The site posed a problem of mixed chemistry: acidic side chains lay among tyrosines and leucines, along β-strands and a neighbouring helix. A binder had to cover the greasy patches without burying charges unpaired. The target was a YffH/AdpP family nudix-type nucleoside diphosphatase, and the binder was a nanobody. The structures and all effects on binding were computational predictions, not experimental measurements.

Target sequence: MDFEEKTIKRQKIYKGNITEYEVFTVELPNGQEASREIVWHGDAAGVLAFKDDKLICVKQYRKPIERLSIELPCGLIEEGETADQAALRELEEETGYRALDLNYVTEFYNSPGFTNEKLYLYESEDLTQVEEPLDQDPDEFIEVVKLSYDQAWDLVDQGLINDSKTIFALYYWQLKLAKGD

Starting nanobody, numbered sequentially rather than by an antibody scheme: QVQLVESGGGLVQAGGSLRLSCAASGRTFGIFLYGWFRQAPGKEREIVGAIYNAGGDTYYADSVRGRVTISRDYAQNTVYLQMNSLKPEDTAVYYCAAVKRIRVEKRYSAEQFSYWGQGTQVTVSS

This is the structural model for those sequences.
Amino acid sequence: MDFEEKTIKRQKIYKGNITEYEVFTVELPNGQEASREIVWHGDAAGVLAFKDDKLICVKQYRKPIERLSIELPCGLIEEGETADQAALRELEEETGYRALDLNYVTEFYNSPGFTNEKLYLYESEDLTQVEEPLDQDPDEFIEVVKLSYDQAWDLVDQGLINDSKTIFALYYWQLKLAKGD
Amino acid sequence: QVQLVESGGGLVQAGGSLRLSCAASGRTFGIFLYGWFRQAPGKEREIVGAIYNAGGDTYYADSVRGRVTISRDYAQNTVYLQMNSLKPEDTAVYYCAAVKRIRVEKRYSAEQFSYWGQGTQVTVSS
């Protein structure tokens, strides 16, 4: 069966600084029409950054969930950047750490049912604290948090770590420890 | 546990074109970069270019910029080096290489790469 949903028409509803919202009418494989509500979004990159057997995270307010959230450092990939360059830049901007090594971990779509945002994840185990850190964006208020493995899982239990990329990172970390990496 | 096998080398006249292939197998998930290197007789191995596993961005050494293209077939797990406008100076053994973890400041240096193919000879006649 060809599962493709052909576009019949599309309507732009809103274009913001970071997202664009459109409503599509599509033809289903059975020939019937359906509506698809889509948020177009740029891709992002983040890093599992380890220092002294602790994971470097950031604490910030997340307006869509209206609470504090503890997460991996992460941000949008800018024009002309590779995903790893964005991950390195965001780590330095948000935490003041510069990664001296880097390996690719994975990539995934965060919520492909309504948005095309893709997240790239990298890992670093060799960090240095920079003397002249990159400036944060003027509307960003971020606190650095260093978490042992057990502290991180306690925060999951408390609901302070509750986003997909950071929960993925903790299971990735668990697997590494179990395999002796 | 990554195996790389180059093919497509041979003799070509100056001004000609050649496409090299690098078939990757084994535990290739997690590779950061695939690189193409070359080594002429009596010279050190040098980078020709690289392709990022994530996103597919490319890097090219200045000596070949504009004359080569690196691409990837994800389904066949194969990396290609298309070389155009070949010069006798391009004569070398060409190697495919891969790395999972890099030192950021030494990104394209040969010593970073952990996995290497056996090489394929390219000879450009005048």
């Amino acid at each position: 069966m060809d599962f493709e949903e052909k576009t019949i028409k599309r309507q732009k509803i809103y274009k913001g600084n970071i997202t664009e919202y459109e409503v599509f009418t599509v033809e289903l494989p059975n020939g019937q029409e359906a509506s698809r509500e889509i948020v177009w979004h740029g891709d992002a990159a983040g890093v599992l950054a380890f220092k002294d057997d602790k994971l470097i995270c950031v604490k910030q307010y997340r307006k869509p969930i209206e609470r504090l959230s503890i997460e991996l450092p992460c941000g949008l990939i800018e024009e002309g950047e590779t995903a790893d360059q964005a991950a390195l830049r965001e780590l330095e901007e948000e935490t003041g750490y510069r990664a001296l090594d880097l390996n690719y971990v994975t990539e995934f779509y965060n919520s492909p049912g309504f948005t095309n945002e893709k997240l790239y994840l990298y890992e670093s185990e060799d960090l240095t604290q920079v003397e002249e850190p990159l400036d944060q964006d003027p509307d960003e208020f971020i606190e650095v948090v260093k978490l042992s493995y057990d502290q991180a899982w306690d925060l999951v239990d408390q609901g302070l770590i509750n986003d997909s990329k950071t929960i993925f990172a903790l299971y990735y970390w668990q697997l590494k420890l179990a395999k002796g990496d | 546990q990554v195996q790389l096998v180059e093919s497509g080398g041979g003799l070509v006249q100056a001004g000609g074109s050649l496409r090299l292939s690098c078939a990757a197998s084994g535990r290739t998930f997690g590779i950061f970069l695939y690189g193409w290197f070359r080594q002429a007789p009596g010279k050190e191995r040098e980078i020709v270019g690289a392709i990022y596993n994530a996103g597919g961005d490319t890097y090219y050494a200045d000596s070949v910029r504009g004359r080569v293209t690196i691409s990837r077939d994800y389904a066949q797990n194969t990396v290609y080096l298309q070389m155009n406008s070949l010069k006798p100076e391009d004569t070398a053994v060409y190697y495919c290489a891969a790395v999972k973890r890099i030192r950021v400041e030494k990104r394209y240096s040969a010593e970073q790469f952990s996995y290497w193919g056996q090489g394929t000879q390219v000879t450009v006649s005048s």

At the start, the binder's CDR1 laid F29 against target Y104 and F32 against target D84, L102, N103 and Y122. In CDR2, A54 met target Y104 and Y120, and D57 met target T82. CDR3 hydrogen-bonded backbone to backbone, binder I102 with target L102 and binder V104 with target L100, while its arginines paired with nearby acids. Every swap below was in the binder.

## Mutant 1: A54→G, I102→L

Swapping A54→G in CDR2 and I102→L in CDR3 gave a mutant that ranked worse than the start. Without its methyl group, position 54 only grazed target Y104 and Y120. The new leucine kept the backbone hydrogen bond to target L102 but lost the packing there. Either loss of nonpolar contact could have been responsible.

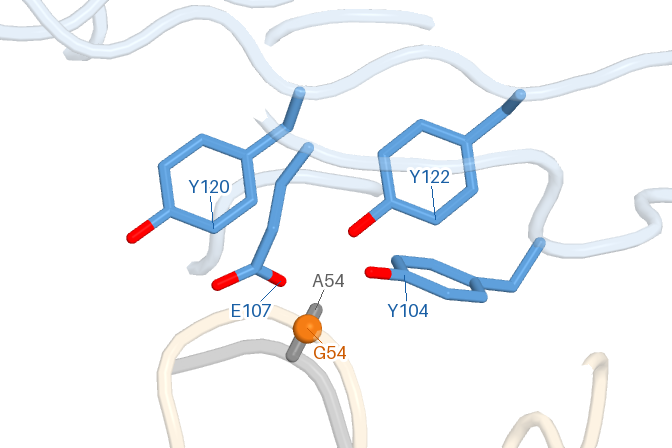
A54→G near target Y104, E107, Y120 and Y122, with the old side chain gray, the new one orange and target residues blue. In every panel, a dashed line is a polar contact in that particular model; the text counts only contacts that most of the models share.

## Mutant 2: F29→L, F32→R

With F29→L and F32→R in CDR1, predicted affinity decreased sharply. The mutant could not be placed reliably on the target, so its contacts were unknown. Both rings had covered target tyrosines, and a charged arginine was plausibly a poor fit beside target L102 and Y122.

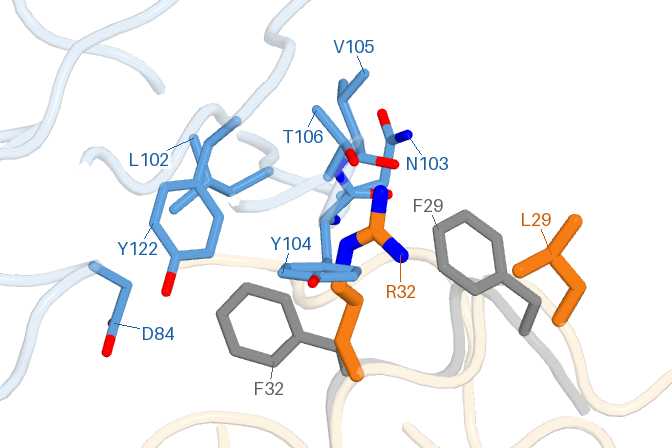
F32→R and F29→L, laid onto the earlier pose, near target D84, L102, Y104 and Y122.

## Mutant 3: Y52→R, R101→T

The pair Y52→R in CDR2 and R101→T in CDR3 ranked better and became the current lead. The tyrosine had hardly reached target T82 and D84, whereas arginine lay against both and formed a salt bridge with D84. Threonine still touched target D101 and N103, but gave up the old salt bridges to target D101, E123 and E125 and the hydrogen bond to N103. Those bonds were evidently dispensable in this combination, though neither swap was tested alone.

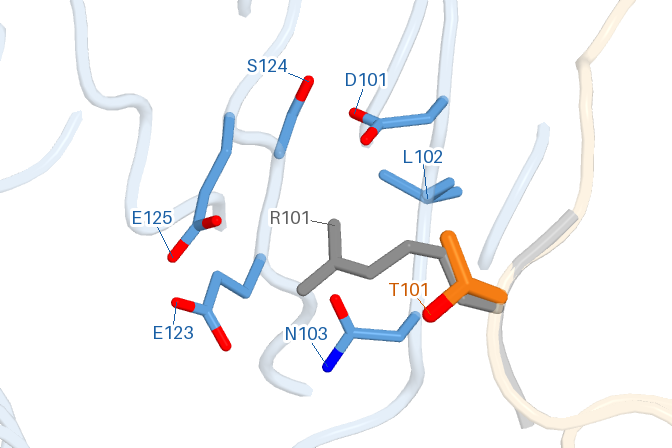
R101→T near target D101, N103, E123 and E125.

## Mutant 4: G55→R

On its own, G55→R in CDR2 was predicted to bind far worse than the current lead. Glycine had only brushed target Y120, and the mutant yielded no trustworthy pose. Replacing a flexible glycine may have disturbed the loop, but there were no contacts to confirm this.

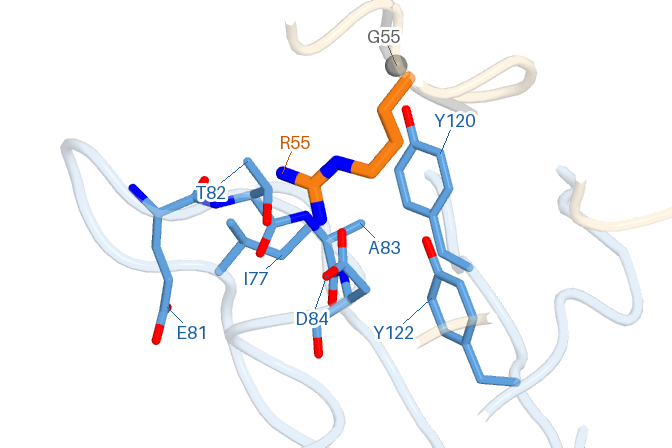
G55→R, laid onto the earlier pose, near target I77, E81, D84 and Y120.

## Mutant 5: N53→R

Another single CDR2 swap, N53→R, ranked far worse. Asparagine had made no steady contact, while arginine lay against target Y104, hydrogen-bonded to it and formed a salt bridge with target E107. However, the pose shifted: binder F29 reached target L175, and binder F32 left target D84, L102 and N103. The new bonds apparently did not repay that displacement.

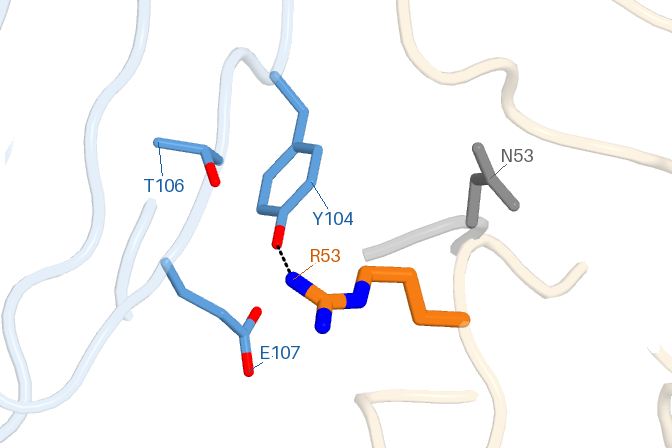
N53→R near target Y104, T106 and E107, with the old binder laid onto the new pose.

## Mutant 6: A54→S, R107→Y

Predicted affinity was about unchanged by A54→S in CDR2 with R107→Y in CDR3, and neither was kept. Serine traded contact with target Y120 for a hydrogen bond to target E107. Binder R107 had no steady partner in the current lead, and tyrosine hydrogen-bonded to target D84. Such bonds may gain little when they merely replace bonds to water.

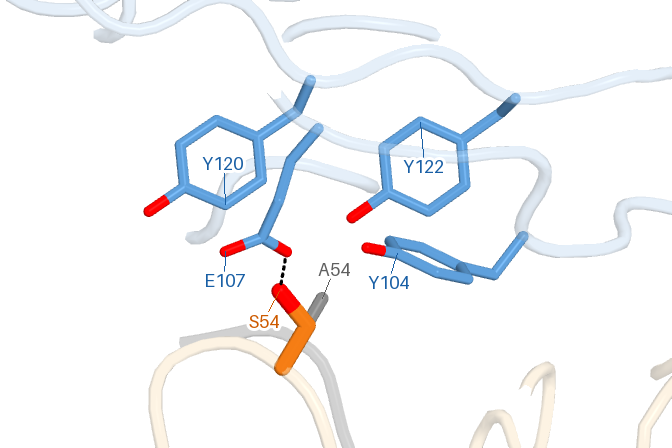
A54→S near target Y104, E107, Y120 and Y122.

## Mutant 7: T101→W, I102→F

Two aromatic swaps in CDR3, T101→W and I102→F, ranked level with the current lead and were dropped. Tryptophan extended threonine's reach to target L102, E123 and E125. Phenylalanine kept the backbone bond to target L102 but not the packing, and binder F32 and V104 lost touch with target N103 and D101, respectively. Gains and losses may have cancelled.

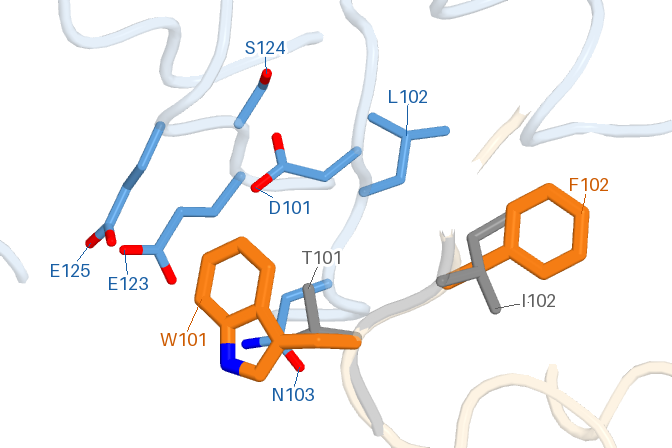
T101→W and I102→F near target D101, L102, N103, E123 and E125.

## Mutant 8: G30→N, G55→R

Combining G30→N in CDR1 with G55→R increased predicted affinity, and this mutant became the current lead. Unlike glycine, R55 lay along target I77 and Y120 and formed a salt bridge with target D43, using both its hydrocarbon stem and its charged tip. Binder A54 lost contact with target Y104. Only N30 distinguished this design from mutant 4, yet it merely skimmed target Y104, as glycine had. The contacts did not explain why it mattered.

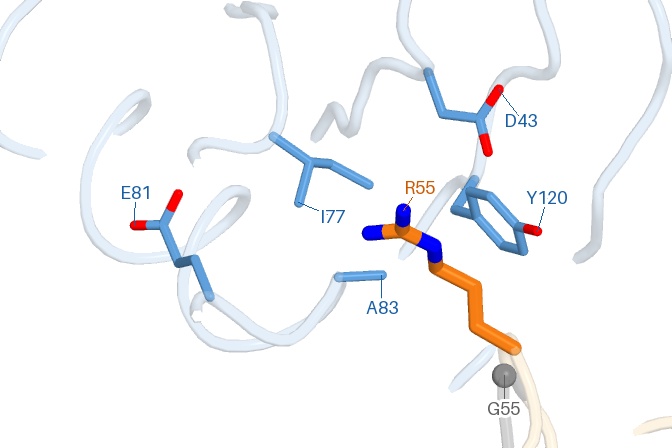
G55→R near target D43, I77, E81, A83 and Y120.

## Mutant 9: F32→L, R52→K

The conservative swaps F32→L and R52→K were together predicted to bind worse. Leucine kept target Y122 and gained Y104, but no longer covered D84, L102 or N103. Lysine preserved arginine's contacts, including the salt bridge to target D84, and added a hydrogen bond to target T82. Elsewhere, binder R55 lost its bridge to target D43. The missing ring seemed the likelier cause, though it was not isolated.

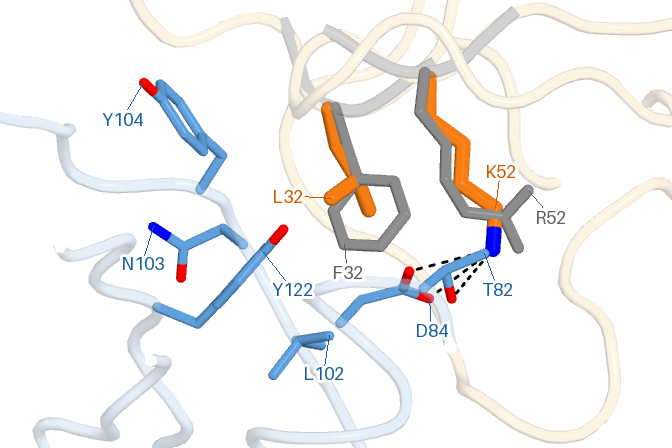
F32→L and R52→K near target T82, D84, L102, N103, Y104 and Y122.

## Mutant 10: F29→L, N53→D

The ranking hardly moved with F29→L and N53→D, so the current lead stayed. Binder F29 by now made only glancing contact with target Y104, as did leucine. Aspartate lost the contact N53 had acquired with that tyrosine, while binder A54 regained it. This tolerance of L29 suggested that F32→R had been the greater problem in mutant 2, albeit in a different background.

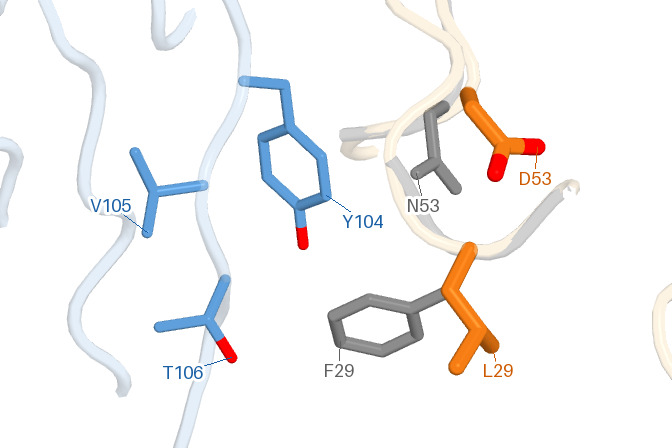
F29→L and N53→D near target Y104, V105 and T106.

## Mutant 11: R52→M, V104→P

Predicted affinity decreased steeply with R52→M and the CDR3 swap V104→P. Methionine still touched target T82 but lost D84 and its salt bridge, although binder R107 now paired with that acid. Proline, which has no backbone NH, stayed against target L88 and D101 but lost both the packing and the backbone bond to target L100. The binder R55 bridge to target D43 also disappeared, leaving several plausible causes.

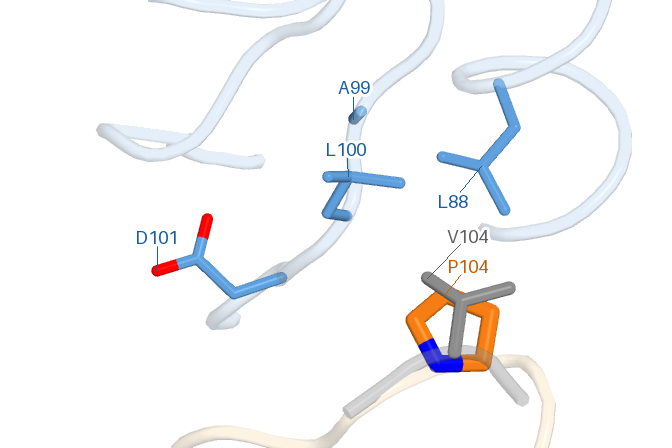
V104→P near target L88, A99, L100 and D101.

## Mutant 12: A54→L, V104→P

A mutant carrying A54→L and V104→P ranked far worse, with no dependable pose. Leucine may have crowded target Y120, which alanine had touched. Proline was common to this mutant and the previous one, pointing to the backbone pairing with target L100 without proving its role.

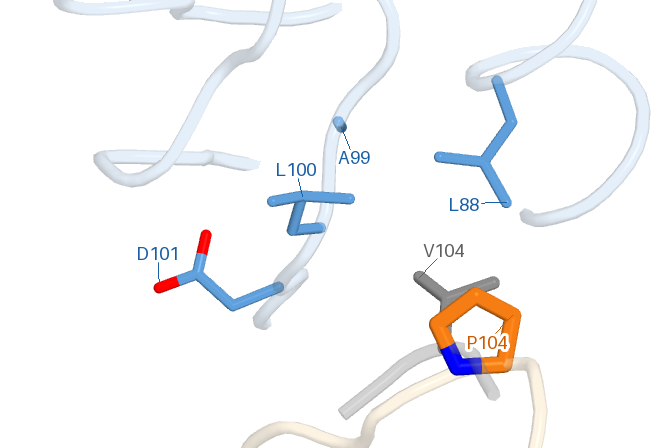
V104→P, laid onto the earlier pose, near target L88, A99, L100 and D101.

## Mutant 13: N53→R

Tried again alone, N53→R was predicted to bind better and became the current lead. Arginine kept asparagine's contact with target Y104 and added a hydrogen bond to it. In contrast to mutant 5, there was no bridge to target E107 and no shift in pose. The background now included N30 and R55, which may have held the binder in place.

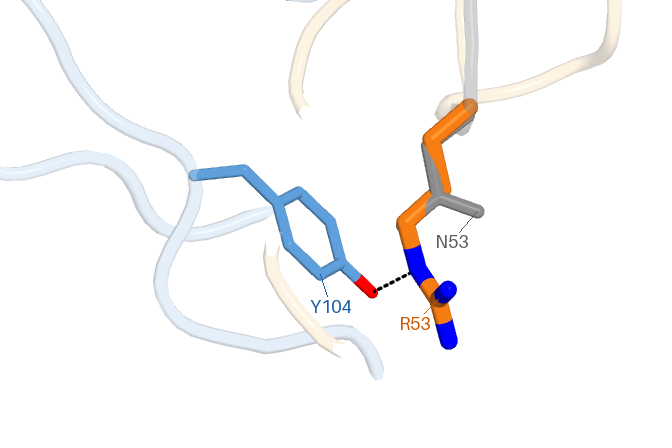
N53→R beside target Y104.

## Mutant 14: R55→W, V104→L

Together, R55→W and V104→L caused a large decrease in predicted affinity. Tryptophan still covered target I77 and Y120 and reached T82, but could not form the salt bridge to target D43. Leucine retained valine's contacts with target L88 and L100, including the backbone bond. The lost charge pair was the clearest change, although the bulk of either new side chain could also have contributed.

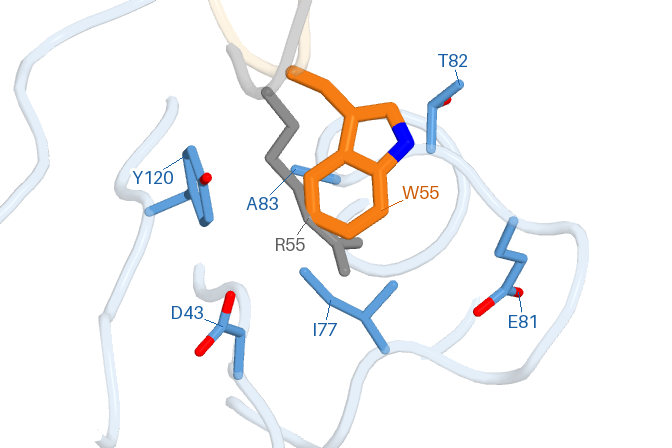
R55→W near target D43, I77, T82 and Y120.

## Mutant 15: R103→E, V104→Q

The adjacent CDR3 swaps R103→E and V104→Q ranked far worse, and the binder's placement became uncertain. Binder R103 had lain against target L100 and D101 and paired with D126, so glutamate would probably have faced like charges. Glutamine would have brought a polar amide to target L88 and L100, where valine had sat.

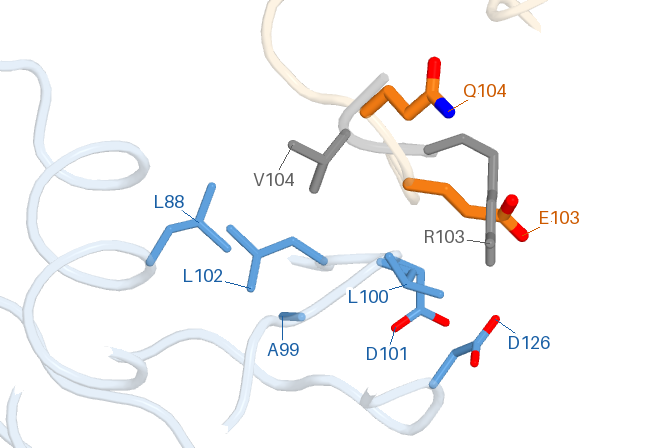
V104→Q and R103→E, laid onto the earlier pose, near target L88, L100, D101 and D126.

## Mutant 16: T101→L

T101→L was predicted to bind about as well as the current lead and was not kept. Leucine retained threonine's contacts with target D101 and N103 and added target L102. As with tryptophan in mutant 7, extra bulk here seemed to offer little.

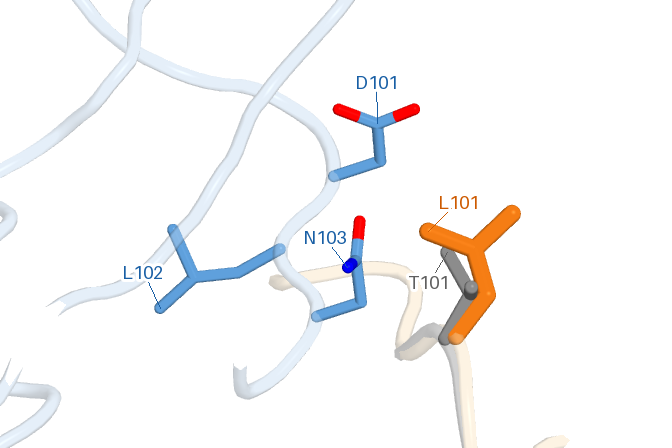
T101→L near target D101, L102 and N103.

## Mutant 17: R52→Y, R55→G

Restoring the starting residues with R52→Y and R55→G decreased predicted affinity. Tyrosine touched target T82 but lost the bridge to D84. Glycine gave up target D43 and I77 and scarcely reached Y120. Binder R107 paired with target D84 instead, which apparently did not compensate. The result supported the two arginines jointly, without separating their contributions.

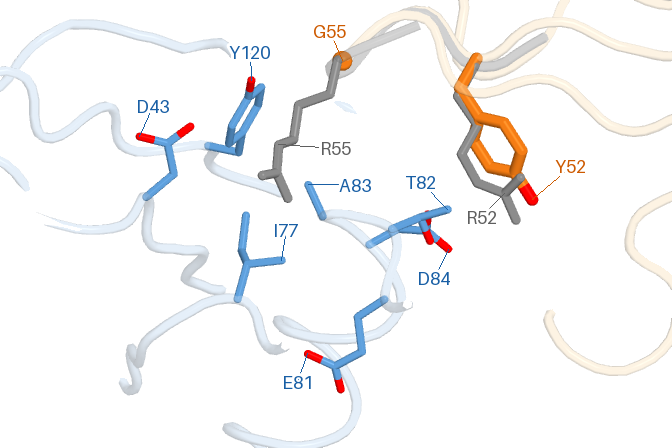
R55→G and R52→Y near target D43, I77, T82, D84 and Y120.

## What the predictions favored

Mutant 13 was the best design overall, carrying G30→N, Y52→R, N53→R, G55→R and R101→T. It ranked far better than the start, and its interface was modelled with confidence.

Final sequence: QVQLVESGGGLVQAGGSLRLSCAASGRTFNIFLYGWFRQAPGKEREIVGAIRRARGDTYYADSVRGRVTISRDYAQNTVYLQMNSLKPEDTAVYYCAAVKTIRVEKRYSAEQFSYWGQGTQVTVSS

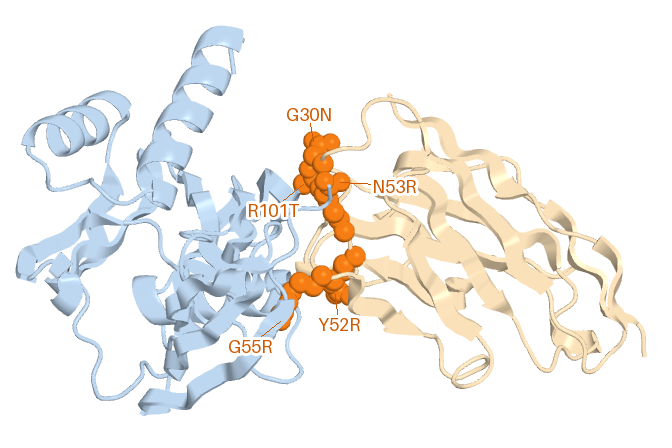
The final complex, with the target pale blue, the binder pale orange and side chains that differ from the start as orange spheres.

The predictions favored a positively charged CDR2, with binder R52 paired to target D84, R55 lying across target I77 and Y120 to reach D43, and R53 hydrogen-bonded to target Y104. These depended on context: R55 ranked well only alongside N30, and R53 only once both were present. A small alanine suited binder position 54, and position 32 appeared to need its aromatic ring against target L102 and Y122.

In CDR3, the favored designs kept backbone hydrogen bonds to target L100 and L102, β-branched nonpolar side chains at binder positions 102 and 104, and binder R103 facing target D126. Position 101 accepted varied side chains, and position 29 tolerated leucine in the later background.

Though the evidence came mostly from paired swaps, the predictions argued against replacing binder F32, putting proline or a larger side chain at binder position 104, removing the charge at 52 or 55, or reversing it at 103. They also disfavored a new salt bridge that came with a shift of the binder away from its existing contacts.